# Design review of an antibody Fv against an OTU domain-containing protein

The target was an OTU domain-containing protein from Endopterygota, possibly a single domain of the full protein.

Target sequence: MKREVLKIQGLLVPHHVVPIKGDGSCLFRALSFLIFNSQKQAPLVRRQIVQLVASDWHSFGILSHDANGDNYRSSADYLEEMSQPYCYGGYCELKAAARIYNYRFEVFRSGELYADAGNHGRAVRRLRFTRDLSCGHFDAYVPA

Starting Fv: VH: EVQLVQSGPELKKPGASVKVSCKASGYTFTTYFINWVRQAPGQGLEWMGWINTLTGSPTYADDFKGRFVFSLDTSVSTAYLQISSLKAEDTAVYYCERQDPDTNWGQGTLVTVSS VL: DIQVTQSPSSLSASVGDRVTITCITSTDVDDYLNWYQQKPGKVPKLLISGADDLQPGVPSRFSGSGSGTDFTLTISSLQPEDVATYYCLQYDVSPLTFGQGTKVEIK

Predicted structure:
Amino acid sequence: MKREVLKIQGLLVPHHVVPIKGDGSCLFRALSFLIFNSQKQAPLVRRQIVQLVASDWHSFGILSHDANGDNYRSSADYLEEMSQPYCYGGYCELKAAARIYNYRFEVFRSGELYADAGNHGRAVRRLRFTRDLSCGHFDAYVPA
Amino acid sequence: EVQLVQSGPELKKPGASVKVSCKASGYTFTTYFINWVRQAPGQGLEWMGWINTLTGSPTYADDFKGRFVFSLDTSVSTAYLQISSLKAEDTAVYYCERQDPDTNWGQGTLVTVSS
Amino acid sequence: DIQVTQSPSSLSASVGDRVTITCITSTDVDDYLNWYQQKPGKVPKLLISGADDLQPGVPSRFSGSGSGTDFTLTISSLQPEDVATYYCLQYDVSPLTFGQGTKVEIK
């Protein structure tokens, strides 16, 4: 199992990389693993996230990004497109996940904290992000 | 321990209404959708739809748009299925089920519609 | 809507026989297919999640395989307590769709 070292509060902490299937669902598969200990609940995770975002469009709409990097024009457009299995998730969807599942999610890129969502004091779940947003990939971390 | 406990059997006449309850315990109710599944006597399982317990938003399969209404009371962690204008063909066992990898089913509620 | 065709609709086999039940989906559902067992008069019970993940407490004679459109539930050595109706469910996209069921009986 691949090991990487994460910089957490000034300390170098070893983690195992849990490989995630590389497709349009990789964020949702990584979250499924971190929440349910299985990548196979990715459809459930996607549906919960997408429906929350659409239902609270005021809070989430400005965080949303379509394939071109633009915000979706409406919650209906978002719901229709983001419900499809081939659509990549990003920060908007991570932030919704933190609210639904009551976790703090920390995203690391090259061993450094890159993005985070969720309140401090909650149980922490850690993601590995590689490449950029247009072709980026998510894997999961578990402590070594 | 996760449990879904449904209301008891119902005997109704055609044209009446029924409301089946599904009380959840042992977990945070708003984290998981509640599915509704129908099984007519001697028949297979049929997905009716789900309700998003966080938002209250229902989704119905096409055959269940109209007379079937999903609702919630989150203060008592309970989901409801209401069926109006009951027909004889509505006679079935109705299950609630928590959508998750561990799958927790209610015990089922028999609704019998007979003149 | 994704069509799920389950076969056979019923089967009769002897104790110790290998039993195979199939589900074919009309479109690719990746590995997002569950298998349920329903014994007479009981609520359905999840046996296999995500095509091949055996649930805790389910005997090891049960296994699942497949991805895409073709899925198989296998009982390696049929036992008397396996008399039940078995259902598959695709959960990739809404509406969720069950197979029509396979009734398994002992000869």
């Amino acid at each position: 199992m691949k090991r990487e070292v994460l910089k957490i509060q000034g300390l170098l902490v070893p983690h195992h990389v849990v490989p995630i299937k590389g497709d349009g669902s990789c964020l949702f598969r990584a979250l499924s693993f971190l929440i349910f200990n299985s990548q196979k609940q990715a459809p459930l995770v996607r549906r919960q996230i997408v429906q929350l975002v659409a239902s609270d469009w005021h809070s989430f709409g400005i965080l949303s990004h379509d394939a071109n990097g633009d915000n979706y024009r409406s919650s209906a457009d978002y719901l229709e497109e983001m419900s499809q299995p081939y659509c990549y998730g990003g920060y908007c969807e991570l932030k919704a996940a933190a609210r639904i599942y009551n976790y703090r999610f920390e995203v690391f890129r090259s061993g450094e904290l890159y993005a985070d969502a969720g309140n401090h004091g909650r149980a922490v779940r850690r993601l590995r992000f590689t490449r950029d947003l247009s072709c980026g990939h998510f894997d999961a971390y578990v402590p070594a | 321990e996760v449990q879904l406990v449904q209301s008891g059997p119902e005997l109704k006449k055609p044209g009446a209404s029924v409301k089946v309850s599904c009380k959840a315990s042992g977990y945070t109710f708003t984290t998981y959708f509640i599915n509704w599944v129908r099984q007519a006597p001697g028949q297979g399982l049929e997905w009716m739809g789900w309700i998003n317990t966080l938002t209250g938003s229902p989704t119905y399969a096409d055959d269940f748009k109209g007379r079937f209404v999903f609702s919630l009371d989150t203060s008592v962690s309970t989901a409801y299925l209401q069926i109006s204008s009951l027909k004889a063909e509505d006679t079935a066992v109705y299950y609630c089920e928590r959508q998750d990898p561990d799958t927790n089913w209610g015990q089922g509620t028999l609704v019998t519609v007979s003149s | 809507d994704i069509q799920v065709t389950q076969s056979p609709s019923s089967l009769s086999a002897s104790v110790g026989d290998r039993v195979t039940i199939t589900c074919i989906t009309s479109t690719d559902v990746d590995d997002y297919l569950n298998w349920y067992q329903q014994k007479p008069g009981k609520v359905p019970k999840l046996l296999i999640s995500g095509a091949d993940d055996l649930q805790p407490g389910v005997p090891s004679r049960f296994s699942g395989s497949g991805s895409g459109t073709d899925f198989t539930l296998t009982i390696s050595s049929l036992q008397p307590e396996d008399v039940a109706t078995y259902y598959c469910l695709q959960y990739d996209v809404s509406p969720l769709t069950f197979g029509q069921g396979t009734k398994v009986e002992i000869k």

All structures and outcomes described here were predicted computationally, and none has been tested in the laboratory. Numbering runs sequentially along each chain rather than by an antibody scheme. Binder residues are marked VH or VL, and unmarked residues belong to the target.

In the starting design, VH lay against a largely helical surface that included target Phe36, Leu44, Arg47, Gln48, Gln51 and Leu52. VL presented acidic loops to a basic patch: VL Asp30 paired with Lys21 and Arg29, while VL Asp52 and VL Asp53 paired with Lys40. VL Tyr32 and VL Tyr91 both rested on Pro43. Each subsequent design was built on, and compared with, the best one so far, called the parent.

## The helical face around Arg47

The first design combined VH Leu54Ile with VL Tyr91Asp and ranked far worse than the start. VH Leu54 had touched target Leu52 and Ile100, while VL Tyr91 had covered Pro43 and hydrogen-bonded to the Lys40 backbone. The variant could not be placed reliably on the target, so its contacts are unknown. Replacing a packed ring with a short, charged group was plausibly the harsher change.

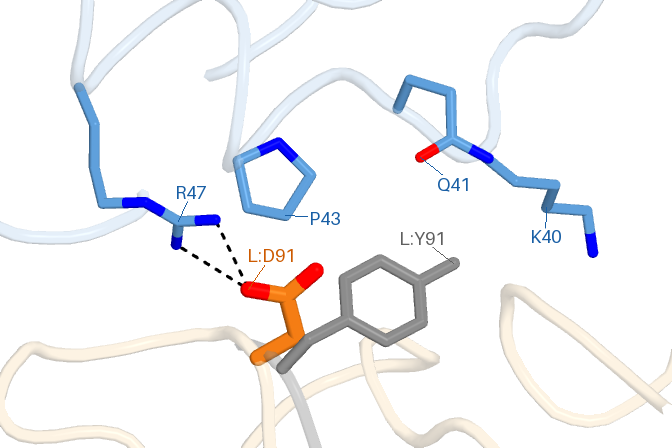
VL Tyr91Asp near target Lys40, Gln41, Pro43 and Arg47, with the old side chain in gray, the new one in orange and target residues in blue. Dashes in these pictures mark polar contacts in a single prediction; the description keeps to bonds found in a majority of the models.

VH Phe33Asn with VH Gln99Glu outperformed the start in silico and became the parent. In CDR-H1, a ring lying against Arg47, Gln48 and Gln51 gave way to a small amide that hydrogen-bonded to Gln48. In CDR-H3, the glutamate kept the contact with Leu44 and added a salt bridge to Arg47. Both mutations supplied polar partners to polar target residues, and either could account for the gain.

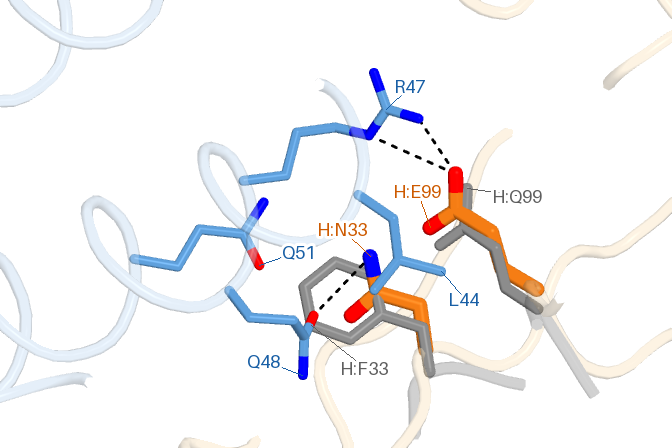
VH Phe33Asn and VH Gln99Glu with target Leu44, Arg47, Gln48 and Gln51.

## Phe36 and the basic patch

The calculation favored VH Tyr32Phe together with VL Asp31Glu, and both were carried forward. The VH ring stayed against target Phe36 without its hydroxyl. VL Glu31 still lay along Lys40 but also formed a salt bridge with Arg29, presumably because its extra methylene gave it the reach. That was the more visible change, although the mutations were not tested separately.

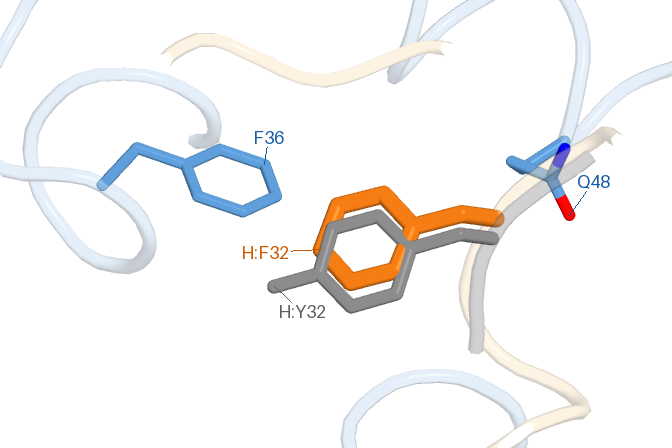
VH Tyr32Phe beside target Phe36 and Gln48.

VL Asp53Asn with VL Asp92Ser was predicted to be neutral, so the parent stayed. VL Asn53 remained against Lys40 without the salt bridge, while VL Glu31 exchanged its packing on that lysine for a charge pair, perhaps compensating. VL position 92 bonded to Arg47 through its backbone, an interaction that serine preserved.

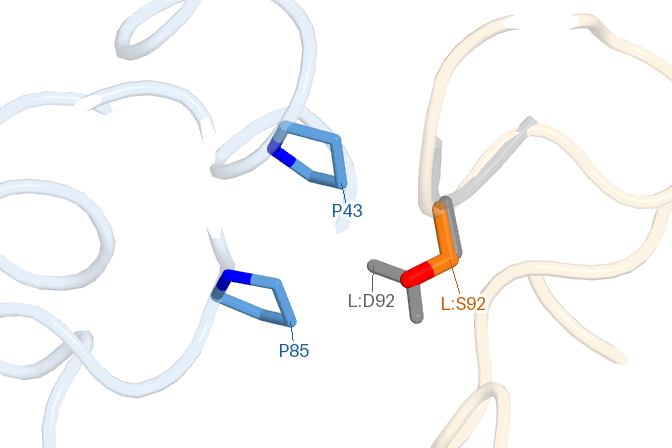
VL Asp92Ser near target Pro43 and Pro85.

## The surface from Pro43 to Gln51

Pairing VL Asp53Glu with VL Tyr91Leu gave a design that ranked far worse. The longer acid touched Lys40 but no longer formed a salt bridge, although VL Glu31 picked one up. Leucine kept the main-chain bond to Arg47 but lost the tyrosine's hydrogen bond to the Lys40 backbone and its packing against Pro43 and Leu44. Since the previous design had tolerated losing the same salt bridge, the missing tyrosine was the likelier cause.

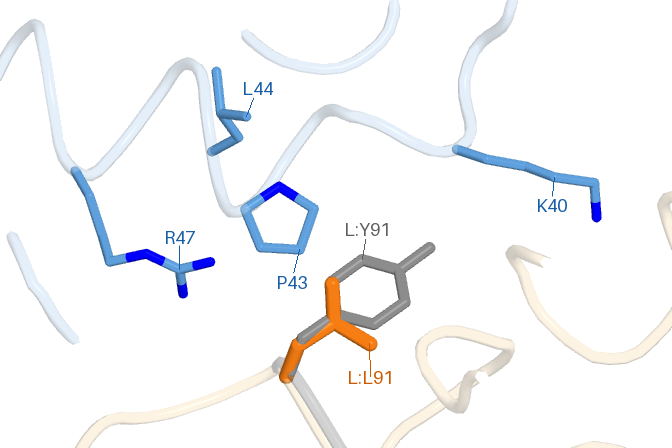
VL Tyr91Leu with target Lys40, Pro43, Leu44 and Arg47.

VH Asn52Tyr with VL Tyr32Leu was strongly disfavored. Each new side chain kept the packing and lost the polar interactions: VH Tyr52 no longer hydrogen-bonded to Gln48 or Gln51, and VL Leu32 had no hydroxyl to offer Arg29. The salt bridge from VL Glu31 to Arg29 also disappeared, as did the backbone bonds from VL Tyr91 and VL Asp92 to Arg47, suggesting a wider disturbance.

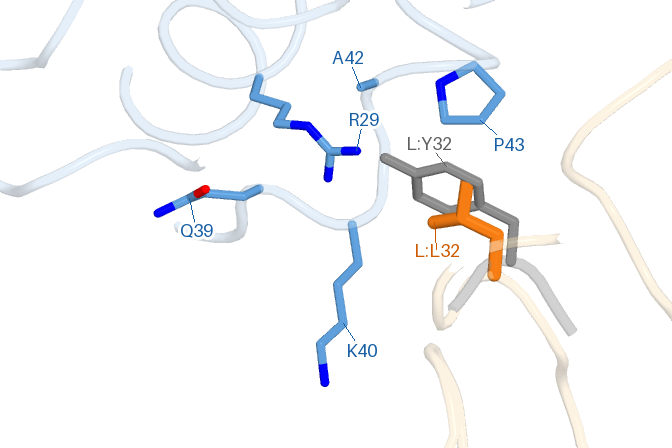
VL Tyr32Leu among target Arg29, Gln39, Lys40, Ala42 and Pro43.

The design carrying VH Asp100Glu and VL Tyr91His underperformed the parent by a wide margin. VH Asp100 had only grazed Leu44, and the glutamate found a hydrogen bond to Gln41. Histidine, though aromatic and polar, retained only the backbone bond to Arg47. Its smaller ring was probably unable both to cover Pro43 and Leu44 and to reach the Lys40 backbone.

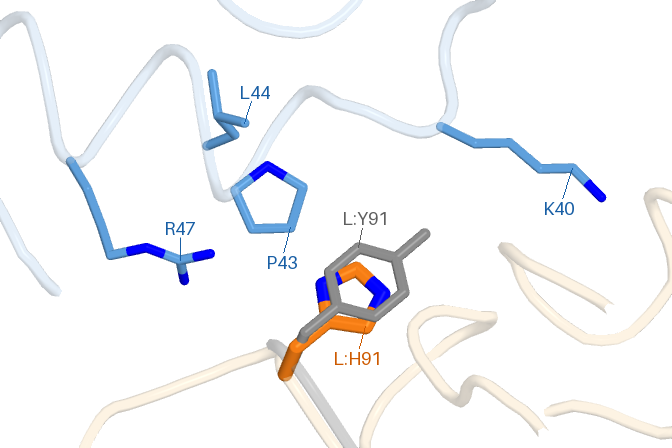
VL Tyr91His beside target Lys40, Pro43, Leu44 and Arg47.

VH Pro101Glu with VL Tyr32Glu was predicted to be highly deleterious. In the parent, the proline sat against Phe36 and Gln41, and the tyrosine lay over Lys40 and Pro43 while bonding to Arg29. No dependable binding geometry emerged for the variant, so it is only an inference that these packed sites suited carboxylates poorly.

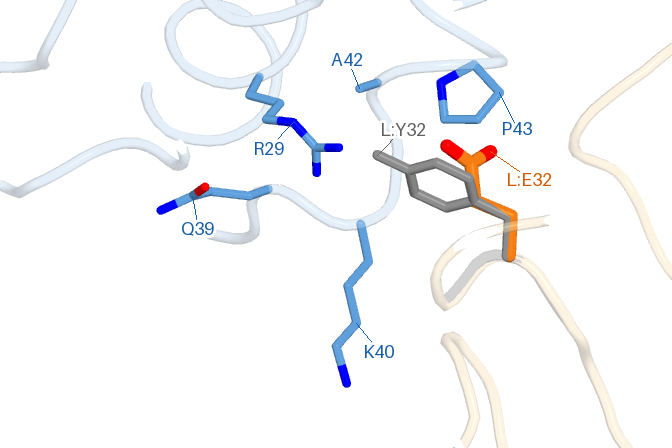
VL Tyr32Glu, overlaid on the parent's pose, with target Arg29, Lys40 and Pro43.

In CDR-L3, VL Tyr91Ser and VL Leu96Ile together ranked far worse. Serine preserved the backbone bond to Arg47 but none of the ring's contacts, and VH Asn33 lost its bond to Gln48. VL position 96 made only glancing contact with Arg47 before and after, which points to removal of the tyrosine as the probable cause.

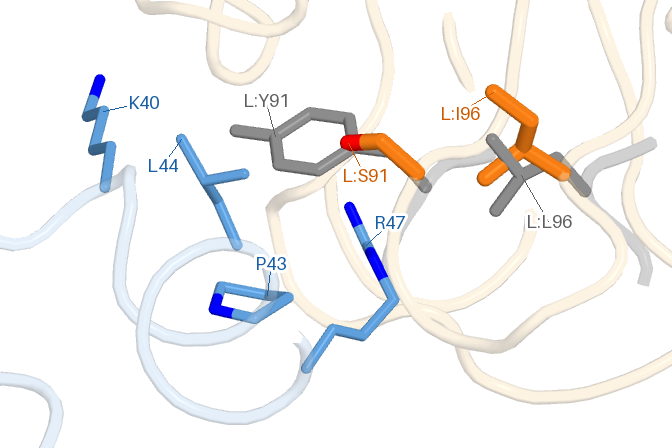
VL Tyr91Ser and VL Leu96Ile with target Lys40, Pro43, Leu44 and Arg47.

## Arg47 and the neighboring glutamines

The calculation strongly disfavored VH Asn52Asp combined with the reversion VH Glu99Gln. Aspartate stayed against Gln51 but lost the hydrogen bonds to it and to Gln48, possibly because it lacks asparagine's donor group. VH Gln99 still touched Leu44 but could not form the Arg47 salt bridge. The bond from VH Asn33 to Gln48 went too, so similar side-chain shapes did not preserve this polar network.

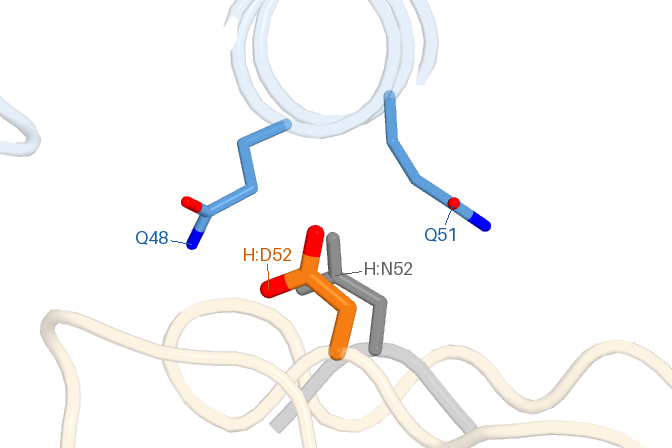
VH Asn52Asp next to target Gln48 and Gln51.

Reverting VH Glu99Gln and VL Glu31Asp together ranked worse than the parent. The salt bridges to Arg47 and Arg29 were lost, and the restored residues only brushed Leu44 and Lys40, respectively. This supported the value of the glutamates as a pair without separating them. The drop was smaller than in the preceding design, which shared VH Glu99Gln, suggesting that VH Asn52Asp had carried a cost of its own.

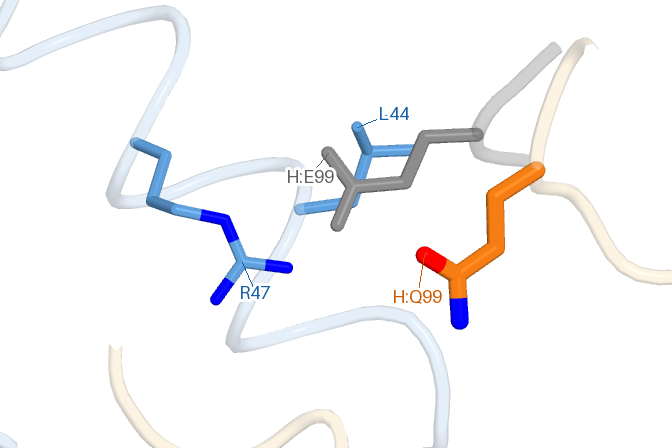
VH Glu99Gln with target Leu44 and Arg47.

VH Asn52Ile with VL Tyr91Ile fell far below the parent in silico. VH Ile52 touched Gln51 but could not hydrogen-bond to the glutamines, and VH Asn33 again lost its bond to Gln48. VL Ile91 kept only the main-chain link to Arg47. Branched hydrophobic side chains thus reproduced the original contacts at neither site.

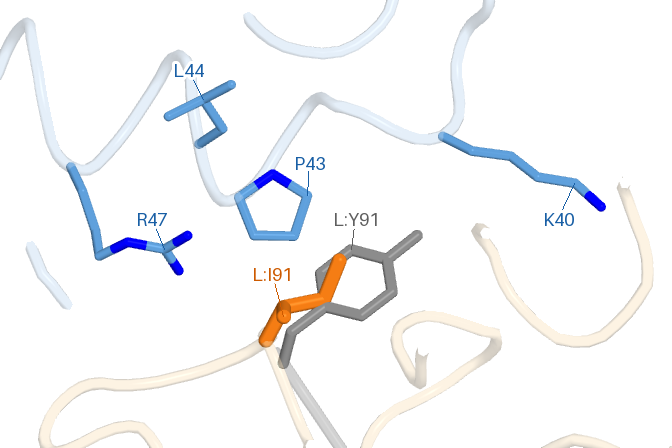
VL Tyr91Ile near target Lys40, Pro43, Leu44 and Arg47.

## The Lys40 and Pro85 loops

The framework mutation VL Ser49Thr and the adjacent VL Gly50Ser were predicted to be strongly deleterious together. VL position 49 remained marginal to the interface. The glycine's backbone had hydrogen-bonded to Lys40, whereas serine merely pressed against it, and the lysine also lost its salt bridge with VL Asp52 and its packing with VL Glu31. Even a small side chain may crowd this site, and new VH contacts with Gln48, Gln51 and Leu52 did not compensate.

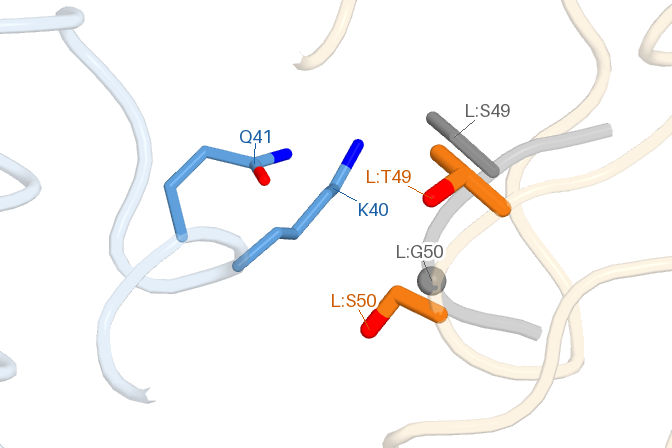
VL Gly50Ser and VL Ser49Thr beside target Lys40 and Gln41.

VH Asp100Ser with VL Asp92Leu ranked better and became the new parent. Leucine retained the backbone bond to Arg47 and added nonpolar contact with Pro85, while VH Thr31 regained a contact with Tyr101 seen in the starting design. VH Ser100, like the aspartate, scarcely reached Leu44. Covering Pro85 is the most direct explanation, although removing either negative charge may also have helped.

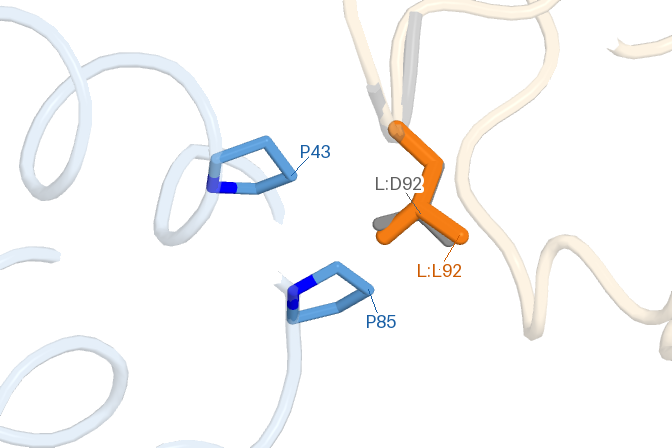
VL Asp92Leu with target Pro43 and Pro85.

## The surroundings of Arg29 and Phe36

Introducing VH Phe32Arg and VL Tyr32Lys made the design rank far worse than this parent. The arginine still lay against Phe36, and the lysine against Lys40 and Pro43. However, VL Lys32 put a positive charge beside Arg29 where a hydrogen bond had been, and VL Glu31 lost its salt bridge to that arginine. Repulsion within the basic patch probably contributed.

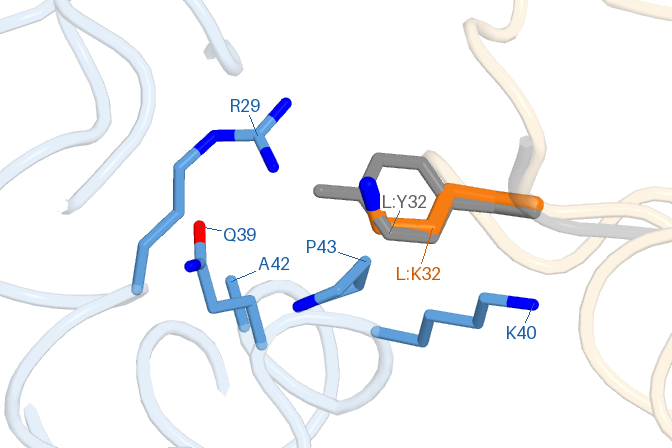
VL Tyr32Lys among target Arg29, Gln39, Lys40, Ala42 and Pro43.

VH Ser100Leu with VL Tyr32Asp underperformed in silico. The leucine gained contacts with Phe36 and Leu44, but the aspartate touched only Pro43 and made no salt bridge despite its complementary charge. VL Glu31 also disengaged from Arg29 and Lys40. The decline was milder than in other designs that replaced this tyrosine, perhaps because the new VH packing offset part of the loss.

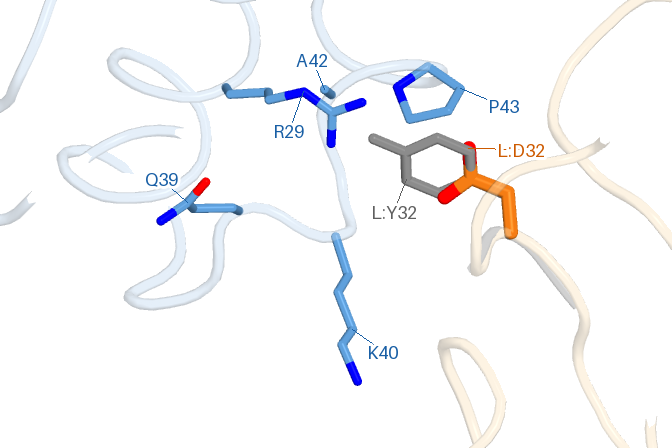
VL Tyr32Asp near target Arg29, Lys40 and Pro43.

VL Gly50Tyr with VL Val93Tyr was heavily disfavored by the calculation. VL Tyr93 rested on Pro85 as valine had, and VL Leu92 gained contact with Tyr86. VL Tyr50 hydrogen-bonded to Arg29 and lay against Lys40, but the glycine's backbone bond was gone, along with the salt bridges from VL Glu31 to Arg29 and from VL Asp52 to Lys40. As with serine, a side chain here seemed to displace more useful interactions than it added.

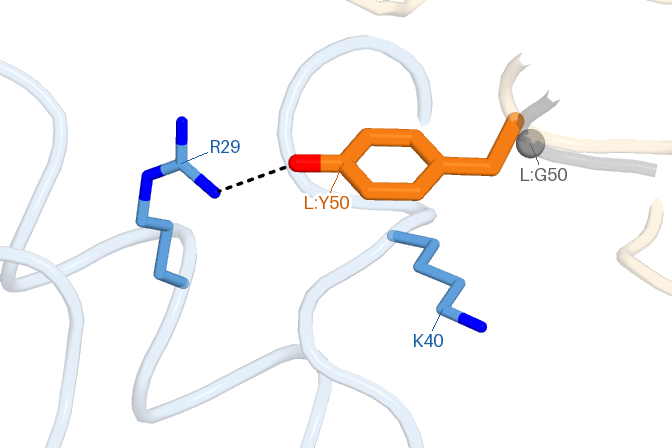
VL Gly50Tyr with target Arg29 and Lys40.

## The interface as a whole

The best design was the one that introduced VH Asp100Ser and VL Asp92Leu, having inherited VH Tyr32Phe, VH Phe33Asn, VH Gln99Glu and VL Asp31Glu. It ranked far better than the start, and its interface was predicted with confidence.

Final Fv: VH: EVQLVQSGPELKKPGASVKVSCKASGYTFTTFNINWVRQAPGQGLEWMGWINTLTGSPTYADDFKGRFVFSLDTSVSTAYLQISSLKAEDTAVYYCERESPDTNWGQGTLVTVSS VL: DIQVTQSPSSLSASVGDRVTITCITSTDVDEYLNWYQQKPGKVPKLLISGADDLQPGVPSRFSGSGSGTDFTLTISSLQPEDVATYYCLQYLVSPLTFGQGTKVEIK

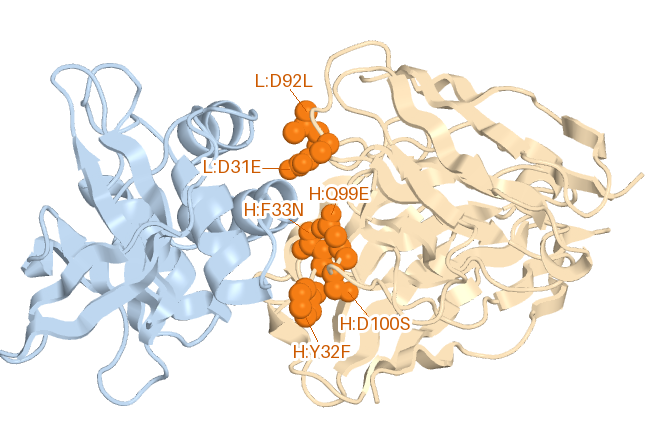
The final complex, with the target in pale blue, the binder in pale orange and side chains that differ from the start as orange spheres.

The predictions favored a binder that enclosed target Lys40 and Pro43 with VL Tyr32, VL Tyr91 and VL Gly50. Each tyrosine combined ring packing with a hydrogen bond, while the glycine appeared to leave room for the lysine. Every design that replaced one of these residues ranked lower, although always in the company of a second mutation.

Around that core, the calculation preferred acids able to reach the target's basic residues: VL Glu31 for Arg29 and VH Glu99 for Arg47, alongside the retained VL Asp52 for Lys40. Small amides at VH positions 33 and 52 suited Gln48 and Gln51, and nonpolar side chains at VH position 32 and VL position 92 suited Phe36 and Pro85. VL positions 53 and 92 and VH position 100 tolerated some change and looked the most open to exploration.

The predictions argued against smaller or charged replacements for the VL tyrosines, added bulk at VL position 50, positive charge near Arg29, and loss of the amide at VH position 52. New contacts elsewhere did not rescue designs that disturbed the arrangement around Arg29, Lys40 and Pro43.